The target was an XRE family transcriptional regulator, possibly just one domain of it: MAEVRVKLLEVMAKKRIRYVRDLAKMTNLSPTVLYDLVNDKKRSIRLDTIARLCEALDCEIEELIEIKKDNKV

The starting antibody Fv had these heavy and light chains: VH: EVQLVQSGAEVKKPGDSLKISCKGSGYTFTDYWIGWVRQKPGKGLEWMGIINPSNSDTRYSPSSLGQVSISVDKSISTAYLQWSSLKASDTAMYYCARNAGTTTSEPLPAALEYWGQGTLVTVSS VL: QSVLTQPPSVSAAPGQKVTISCSGSNSITEDNLISWYQQLPETAPKLLIYENMIRPSGIPDRFSGSKSGTSATLGITGLQTGDEADYYCGTDDTSTKSAVFGTGTKVTVL

Predicted starting complex, target first:
Amino acid sequence: MAEVRVKLLEVMAKKRIRYVRDLAKMTNLSPTVLYDLVNDKKRSIRLDTIARLCEALDCEIEELIEIKKDNKV
Amino acid sequence: EVQLVQSGAEVKKPGDSLKISCKGSGYTFTDYWIGWVRQKPGKGLEWMGIINPSNSDTRYSPSSLGQVSISVDKSISTAYLQWSSLKASDTAMYYCARNAGTTTSEPLPAALEYWGQGTLVTVSS
Amino acid sequence: QSVLTQPPSVSAAPGQKVTISCSGSNSITEDNLISWYQQLPETAPKLLIYENMIRPSGIPDRFSGSKSGTSATLGITGLQTGDEADYYCGTDDTSTKSAVFGTGTKVTVL
């Protein structure tokens, strides 16, 4: 079964944004939503949240979201 | 490789002045806040203060304010902790540490990512 | 006095889980962000967790942080003999733009 990973901390590090607190200010997203994404507590993410993150981080969606396909072999 | 290298151990008497140093390498020194933490023998960690090396914006804990001076010389990538008159109660291990936050934002002062090896200061009467 | 209280010690066998609390009714609020440090004997502290639960690069995921109300918790799973150390929480005081560390917890591996 494929797994989805949100690489938020990795993208933030590449853009020299060290605190989720600061990303929350940049995106006008709630800090709780962002901390839940980093802590892998969310099982879903809104499309407009993805758009806000990619715009603020100046990144492509495939840099932010990774799909790992299950290797049954 | 990010490194913070501190000056060597000091043995002093009450009333002596002292300036200890912390040299950063492997990164752009002015990009990150530098904090100072002390640890008295057998005791826990005590946050002393933090400085923005790009503009010298400096903040002290209540117990450190007026007791020590934190400064930088950014031309040699070095932060300093300085006393004009040491007391026996200043005997401690002193650490410098690089904050995780860049100098372009407000720091989280308790987020100290890279640490120096420490400078032991012994003040005996 | 500013008090950020931790248990003096906790212990468990290798492979077990320990948790370390950090509390201060006036020191930890909804807005405070918590850091956790490991200090091995005779060494400088090492940052394990910042912003309540974020692990810096190189920190294994068996270390976890959480915060609820006026209390924060560091969890260590798969306890190893190399985890025997002192652990400190730390928090920011935004009104004074300063920080405070907790009283420290000695973790003993049995």

The site combined a loop bearing R16, R18 and Y19 with the helical residues L9, E10, A13, V20, R21, Y35, V38 and N39. Heavy CDR-H1 and CDR-H3 faced the loop, and light CDR-L2 lay against the helices. Numbering is sequential along each chain, and residues not labelled heavy or light belong to the target.

All structures and binding effects here were computed, and none was tested experimentally. Each mutant was compared with the parent sequence, meaning the best design up to that point.

## Mutant 1

Heavy S105D, heavy E113K and light L33D came together. Heavy S105 had hydrogen-bonded to D22, heavy E113 had formed a salt bridge with R18, and light L33 had grazed Y35. What the trio did, basically, was sharply reduce predicted binding. The antibody could not be placed reliably on the target. Both heavy changes put like charges together, a plausible cause, though no change was isolated.

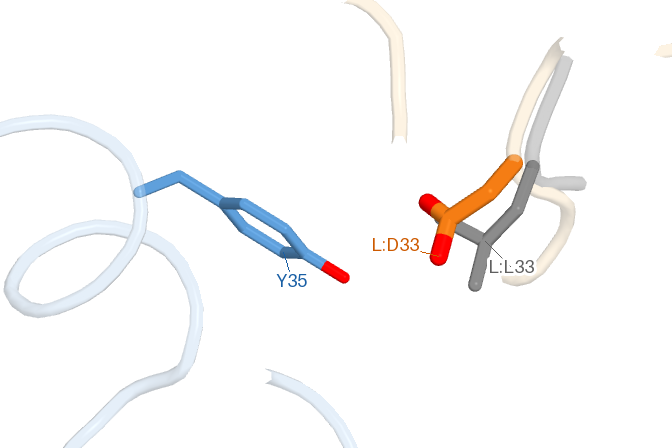
Light L33D near Y35, overlaid on the parent pose, with the old side chain gray, the new one orange and target residues blue. Here and below, any dashes link polar atoms that lie close in one sampled model; the description keeps to bonds found in a majority of the models.

## Mutant 2

This mutant combined heavy T102L, heavy L108E and light I54L. Heavy T102 had brushed R16 and R18, heavy L108 had rested against Y19 and R21, and light I54 had nestled among L9, V20 and V38. The set was likely, relative to the parent sequence, very detrimental to binding. No dependable pose emerged. A charge replacing the leucine against Y19 might have been costly, but so might either other change.

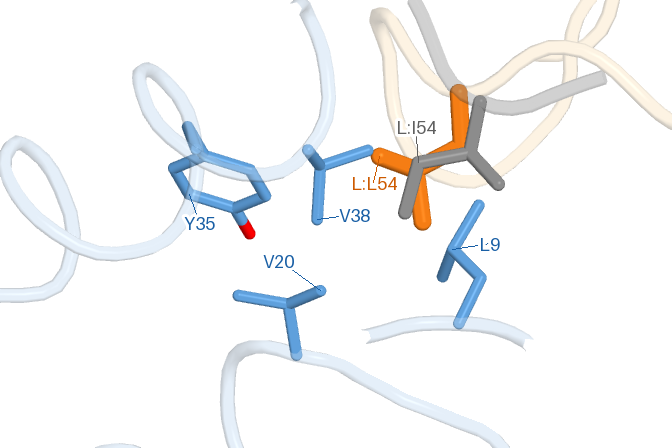
Light I54L beside L9, V20, Y35 and V38.

## Mutant 3

Next came heavy A100P, heavy E113H and light Y50W. Heavy A100 had hydrogen-bonded to R18 through its backbone, heavy E113 had paired with the same arginine, and light Y50, in the framework, had leaned on Y19. Predicted binding deteriorated badly, and the arrangement of the complex became uncertain. Proline constrains the backbone and histidine lacks glutamate's negative charge, so the hold on R18 may have suffered twice.

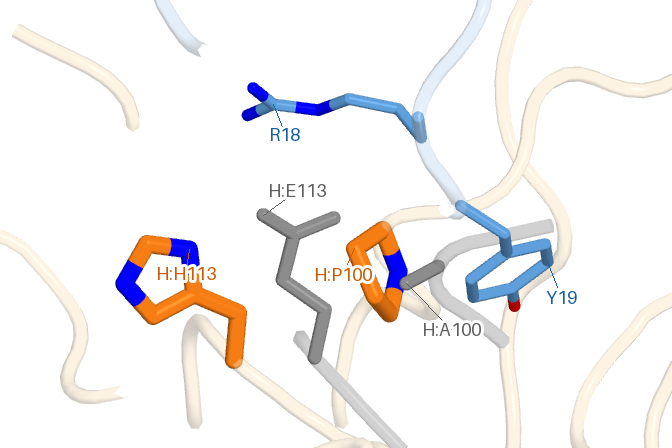
Heavy A100P and heavy E113H with R18 and Y19.

## Mutant 4

The changes were heavy Y32T, heavy N99H and light I54T. Heavy Y32 had no persistent target contact, heavy N99 had hydrogen-bonded to Y19, and light I54 had covered the L9, V20 and V38 patch. My reading of the prediction was that they greatly weakened binding. The pose was unresolved. Threonine offers a greasy patch less than isoleucine does, and histidine may not reproduce asparagine's bond, but the effects were inseparable.

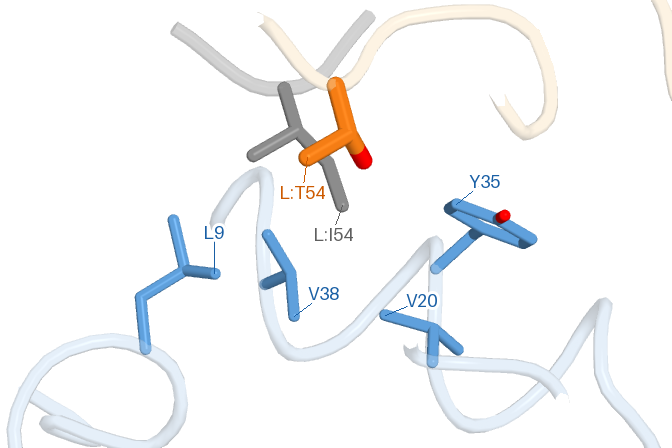
Light I54T among L9, V20, Y35 and V38.

## Mutant 5

Heavy D31K reversed the charge of a CDR-H1 residue that had formed a salt bridge with R16. What it did, basically, was cut predicted binding drastically. No credible complex remained. Lysine presumably turned attraction into repulsion beside an already basic target loop.

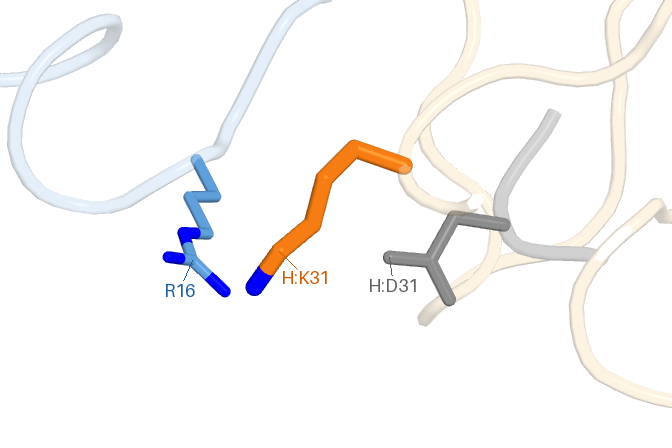
Heavy D31K next to R16.

## Mutant 6

Heavy D31T, G101M and L108S were combined. The aspartate had paired with R16, while the glycine and leucine had both made backbone hydrogen bonds to Y19, the leucine also contacting Y19 and R21 with its side chain. These changes were likely, relative to the parent sequence, highly detrimental to binding. The model found no convincing placement. Lost charge, crowding at the glycine and lost packing could each have contributed.

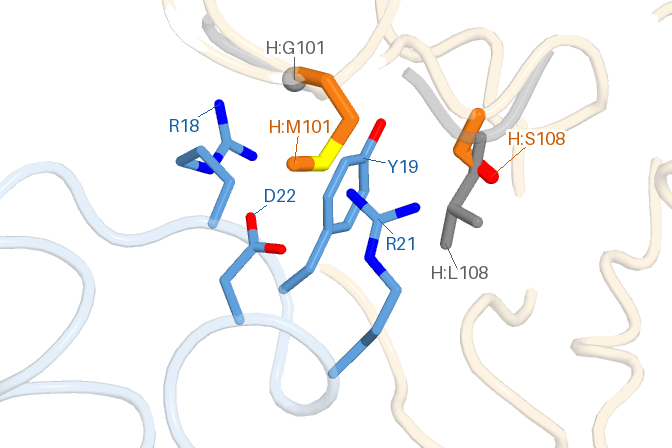
Heavy L108S and G101M overlaid on the parent pose, with R18, Y19, R21 and D22.

## Mutant 7

Heavy A111Y enlarged a CDR-H3 residue that had only skimmed Y19. Predicted binding deteriorated. The new tyrosine did pack against Y19, so the contacts did not explain the loss. Perhaps so large a ring strained the surrounding antibody loop.

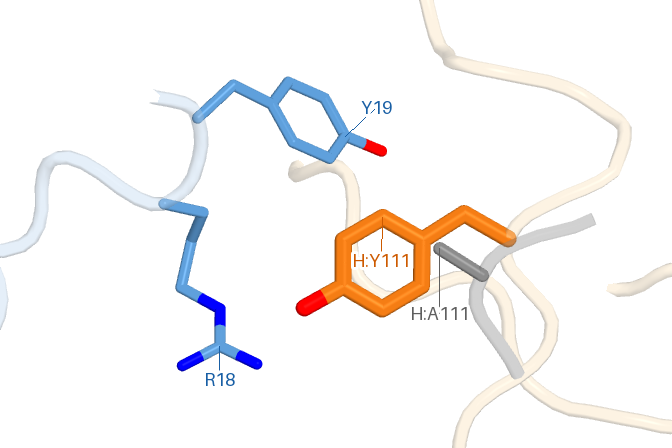
Heavy A111Y near R18 and Y19.

## Mutant 8

Heavy L108A trimmed the side chain that had lain against Y19 and R21. My guess from the model was that it weakened binding. Alanine kept the backbone hydrogen bond and some packing with Y19 but no longer reached R21. Elsewhere, heavy D31 settled against R16 and heavy R98 was no longer close to R18, without making up the loss. Leucine's larger nonpolar surface probably mattered.

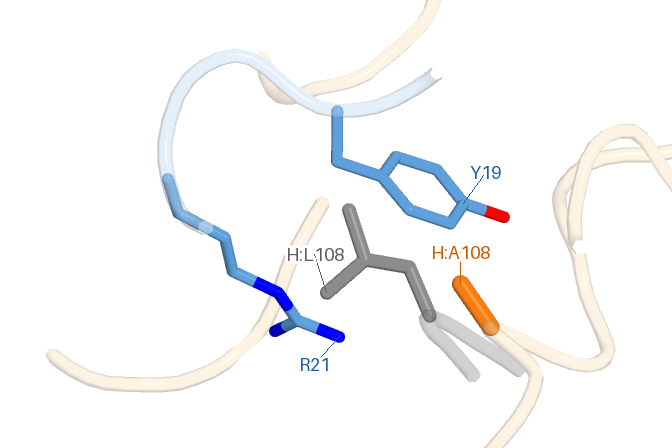
Heavy L108A beside Y19 and R21.

## Mutant 9

Heavy G101K put a long, basic side chain on the residue whose backbone had hydrogen-bonded to Y19. What this did, basically, was severely reduce expected binding. The pose could no longer be trusted. As with the earlier methionine, I suspected a lack of room or a backbone shape that needed glycine, with nearby arginines perhaps adding repulsion.

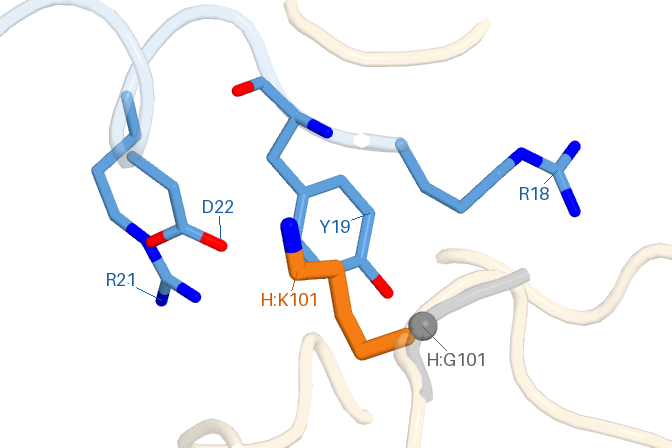
Heavy G101K overlaid on the parent pose, with R18, Y19, R21 and D22.

## Mutant 10

Heavy S105D now appeared alone, replacing the serine that had hydrogen-bonded to D22. It was likely, relative to the parent sequence, strongly detrimental to binding, and it gave no well-defined complex. A larger side chain may have fitted poorly, especially a carboxylate facing another carboxylate. This change could by itself have accounted for mutant 1.

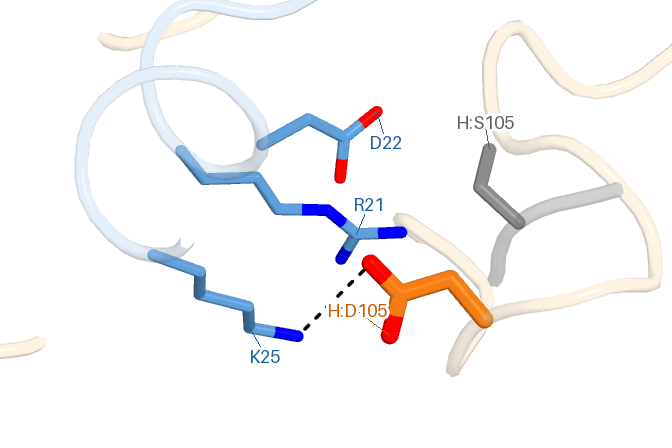
Heavy S105D near R21, D22 and K25.

## Mutant 11

Heavy Y32D replaced a CDR-H1 aromatic residue with no lasting target contact. Modelled binding deteriorated steeply, with no reliable pose. The parent's contacts offered no explanation. The ring may have supported the neighbouring antibody loops, which would also fit the earlier threonine mutant. Simply adding an acid near the target's arginines was no help.

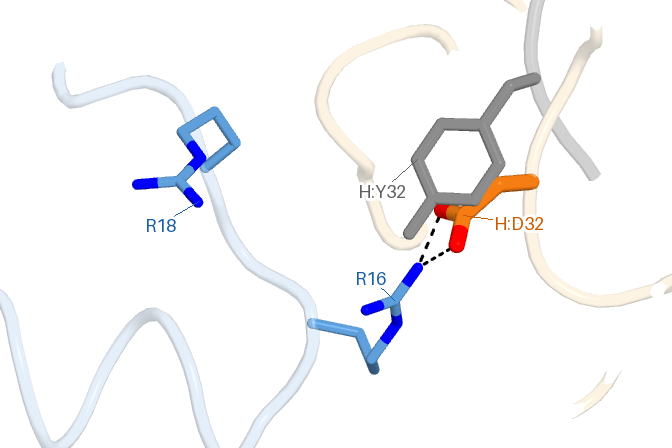
Heavy Y32D near R16 and R18.

## Mutant 12

Heavy N99D, T102S and T104D all fell in CDR-H3. The asparagine had hydrogen-bonded to Y19, heavy T102 had lightly touched R16 and R18, and heavy T104 had no regular partner. My reading of the prediction was that binding weakened greatly. The antibody's position was left undetermined. Aspartate lacks asparagine's hydrogen-bond donor, and the added charges might have disturbed the loop, but I could not single out a cause.

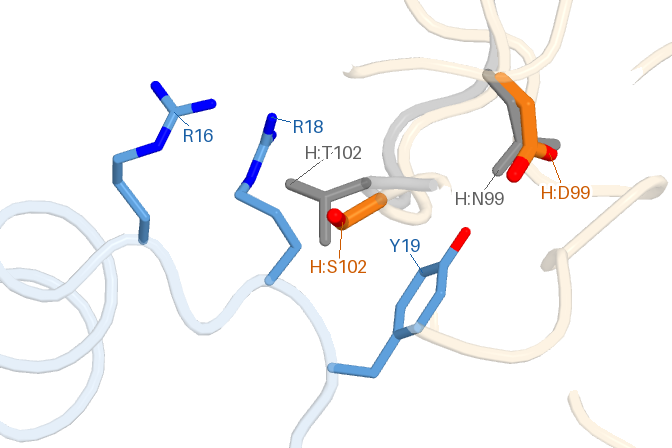
Heavy T102S and N99D overlaid on the parent pose, with R16, R18 and Y19.

## Mutant 13

This mutant carried heavy S105R, heavy E106W and light E51L. Heavy S105 had bonded to D22, and the heavy E106 backbone to R21. Light E51 had packed against Y19, V20 and Y35 while hydrogen-bonding to Y35 and the backbone of V20 and R21. What the changes did, basically, was slash predicted binding. No convincing pose survived. Leucine cannot make those side-chain hydrogen bonds, although the bulky heavy-chain replacements were also suspects.

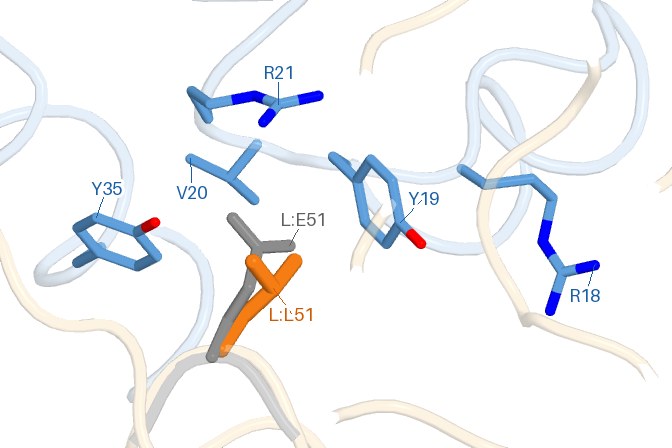
Light E51L overlaid on the parent pose, with R18, Y19, V20, R21 and Y35.

## Mutant 14

Heavy G101R, heavy S105V and light I54V replaced, respectively, a backbone partner of Y19, the hydroxyl bonded to D22 and the side chain covering L9, V20 and V38. Together they were likely, relative to the parent sequence, very harmful to binding. The complex was again poorly defined. Arginine probably shared lysine's difficulties at heavy 101, so this said little about the milder light-chain change.

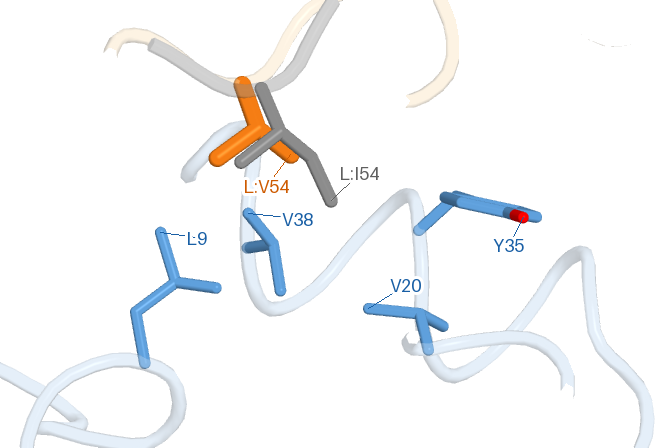
Light I54V overlaid on the parent pose, with L9, V20, Y35 and V38.

## Mutant 15

Heavy A100L enlarged a CDR-H3 residue that had engaged R18 through a backbone hydrogen bond. Predicted binding improved, and this became the parent sequence. Leucine kept that bond and added packing against R18 and Y19. An arginine's aliphatic stem and a tyrosine's ring both offer nonpolar surface, which leucine probably covered without disturbing the backbone.

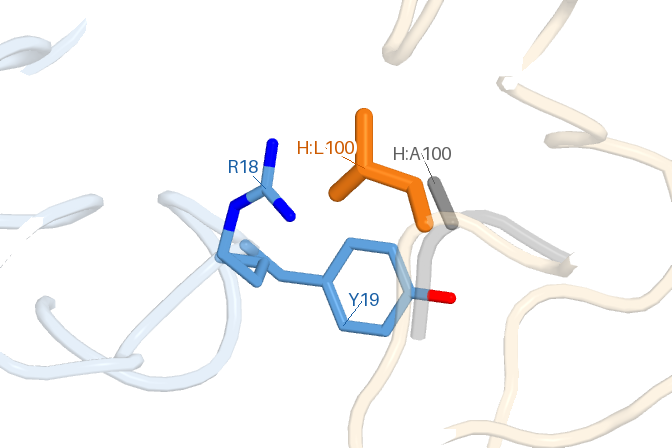
Heavy A100L beside R18 and Y19.

## Mutant 16

Heavy R98K, T102V and S105N were added to the new parent sequence. There, heavy R98 sat near the like-charged R18, heavy T102 rested against R16, and heavy S105 only brushed Y19 and D22. My guess from the model was that they weakened binding, so they were dropped. Lysine retained the like-charge pairing, valine still packed against R16, and asparagine grazed only D22. Such small differences did not explain the loss.

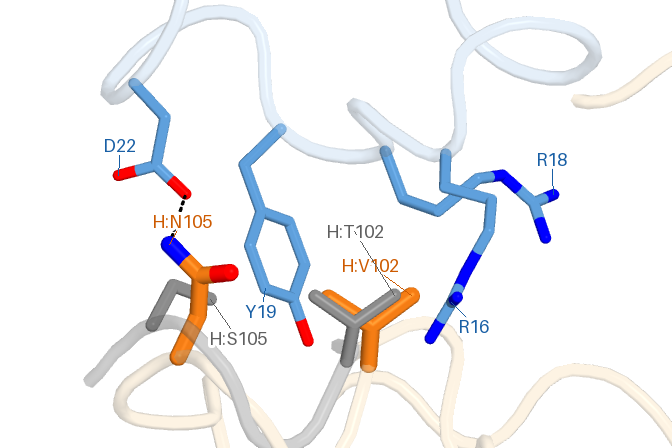
Heavy T102V and S105N with R16, R18, Y19 and D22.

## Mutant 17

Heavy T102S, heavy A111V and light L33D were made on the same parent sequence. Heavy T102 had lain against R16, heavy A111 had skimmed Y19, and light L33 had grazed Y35. What they did, basically, was boost predicted binding, and all were kept.

The serine still packed against R16 and now hydrogen-bonded to it, the aspartate formed a salt bridge with R21, and the valine had no stable target contact. Heavy D31 gained packing and a backbone hydrogen bond with R16, and heavy Y32 packed against R18, while R21 lost its bond to heavy E106 and its packing with heavy L108. Better polar partners for the arginines plausibly helped, though no change could be credited alone. Heavy T102S and light L33D had both appeared in poorly scoring combinations, which evidently had not ruled them out.

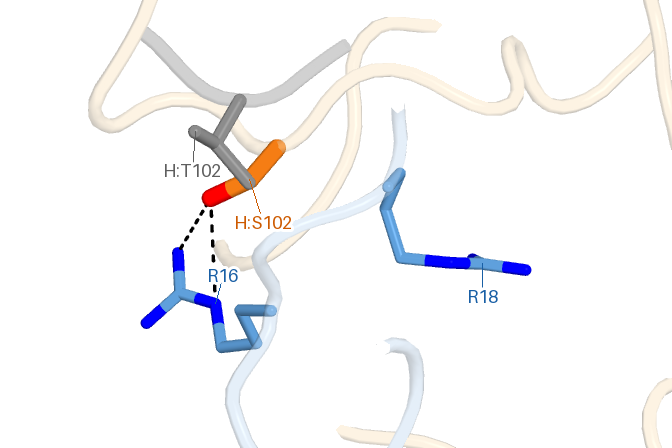
Heavy T102S beside R16 and R18.

## The resulting design

The best design carried heavy A100L, T102S and A111V with light L33D: VH: EVQLVQSGAEVKKPGDSLKISCKGSGYTFTDYWIGWVRQKPGKGLEWMGIINPSNSDTRYSPSSLGQVSISVDKSISTAYLQWSSLKASDTAMYYCARNLGSTTSEPLPAVLEYWGQGTLVTVSS VL: QSVLTQPPSVSAAPGQKVTISCSGSNSITEDNDISWYQQLPETAPKLLIYENMIRPSGIPDRFSGSKSGTSATLGITGLQTGDEADYYCGTDDTSTKSAVFGTGTKVTVL

It was predicted to bind far better than the starting antibody, with moderate confidence in the modelled interface.

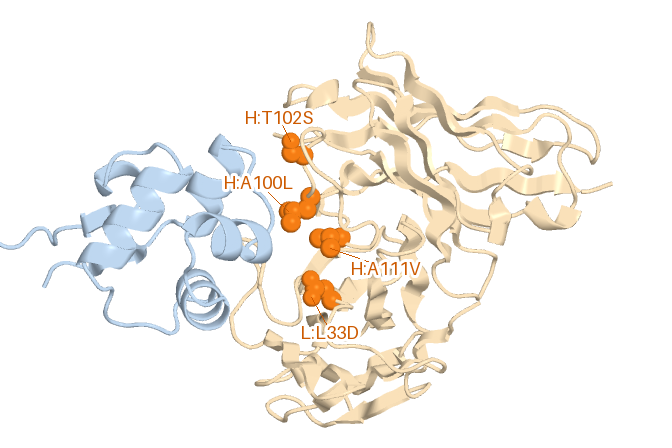
The final complex, with the target pale blue, the antibody pale orange and side chains differing from the start as orange spheres.

## What the predictions favored

The predictions favored acidic or polar partners for the target's arginines: heavy D31 and S102 for R16, heavy E113 and Y32 for R18, and light D33 for R21. Around Y19 they favored leucines at heavy 100 and 108, glycine at heavy 101 with its backbone bond, and the hydrogen bond from heavy N99.

On the helices, light E51 bonded to Y35 and the V20 and R21 backbone, light I54 covered L9, V20, Y35 and V38, and light M53 and R55 hydrogen-bonded to N39. That suggested a carboxylate beside a hydrophobic side chain, although these positions were never changed alone.

The clearest things to avoid were lysine at heavy 31 or 101, aspartate at heavy 32 or 105, alanine at heavy 108 and tyrosine at heavy 111. Extra charge or bulk was not enough in these models: it had to suit the particular target residue it faced.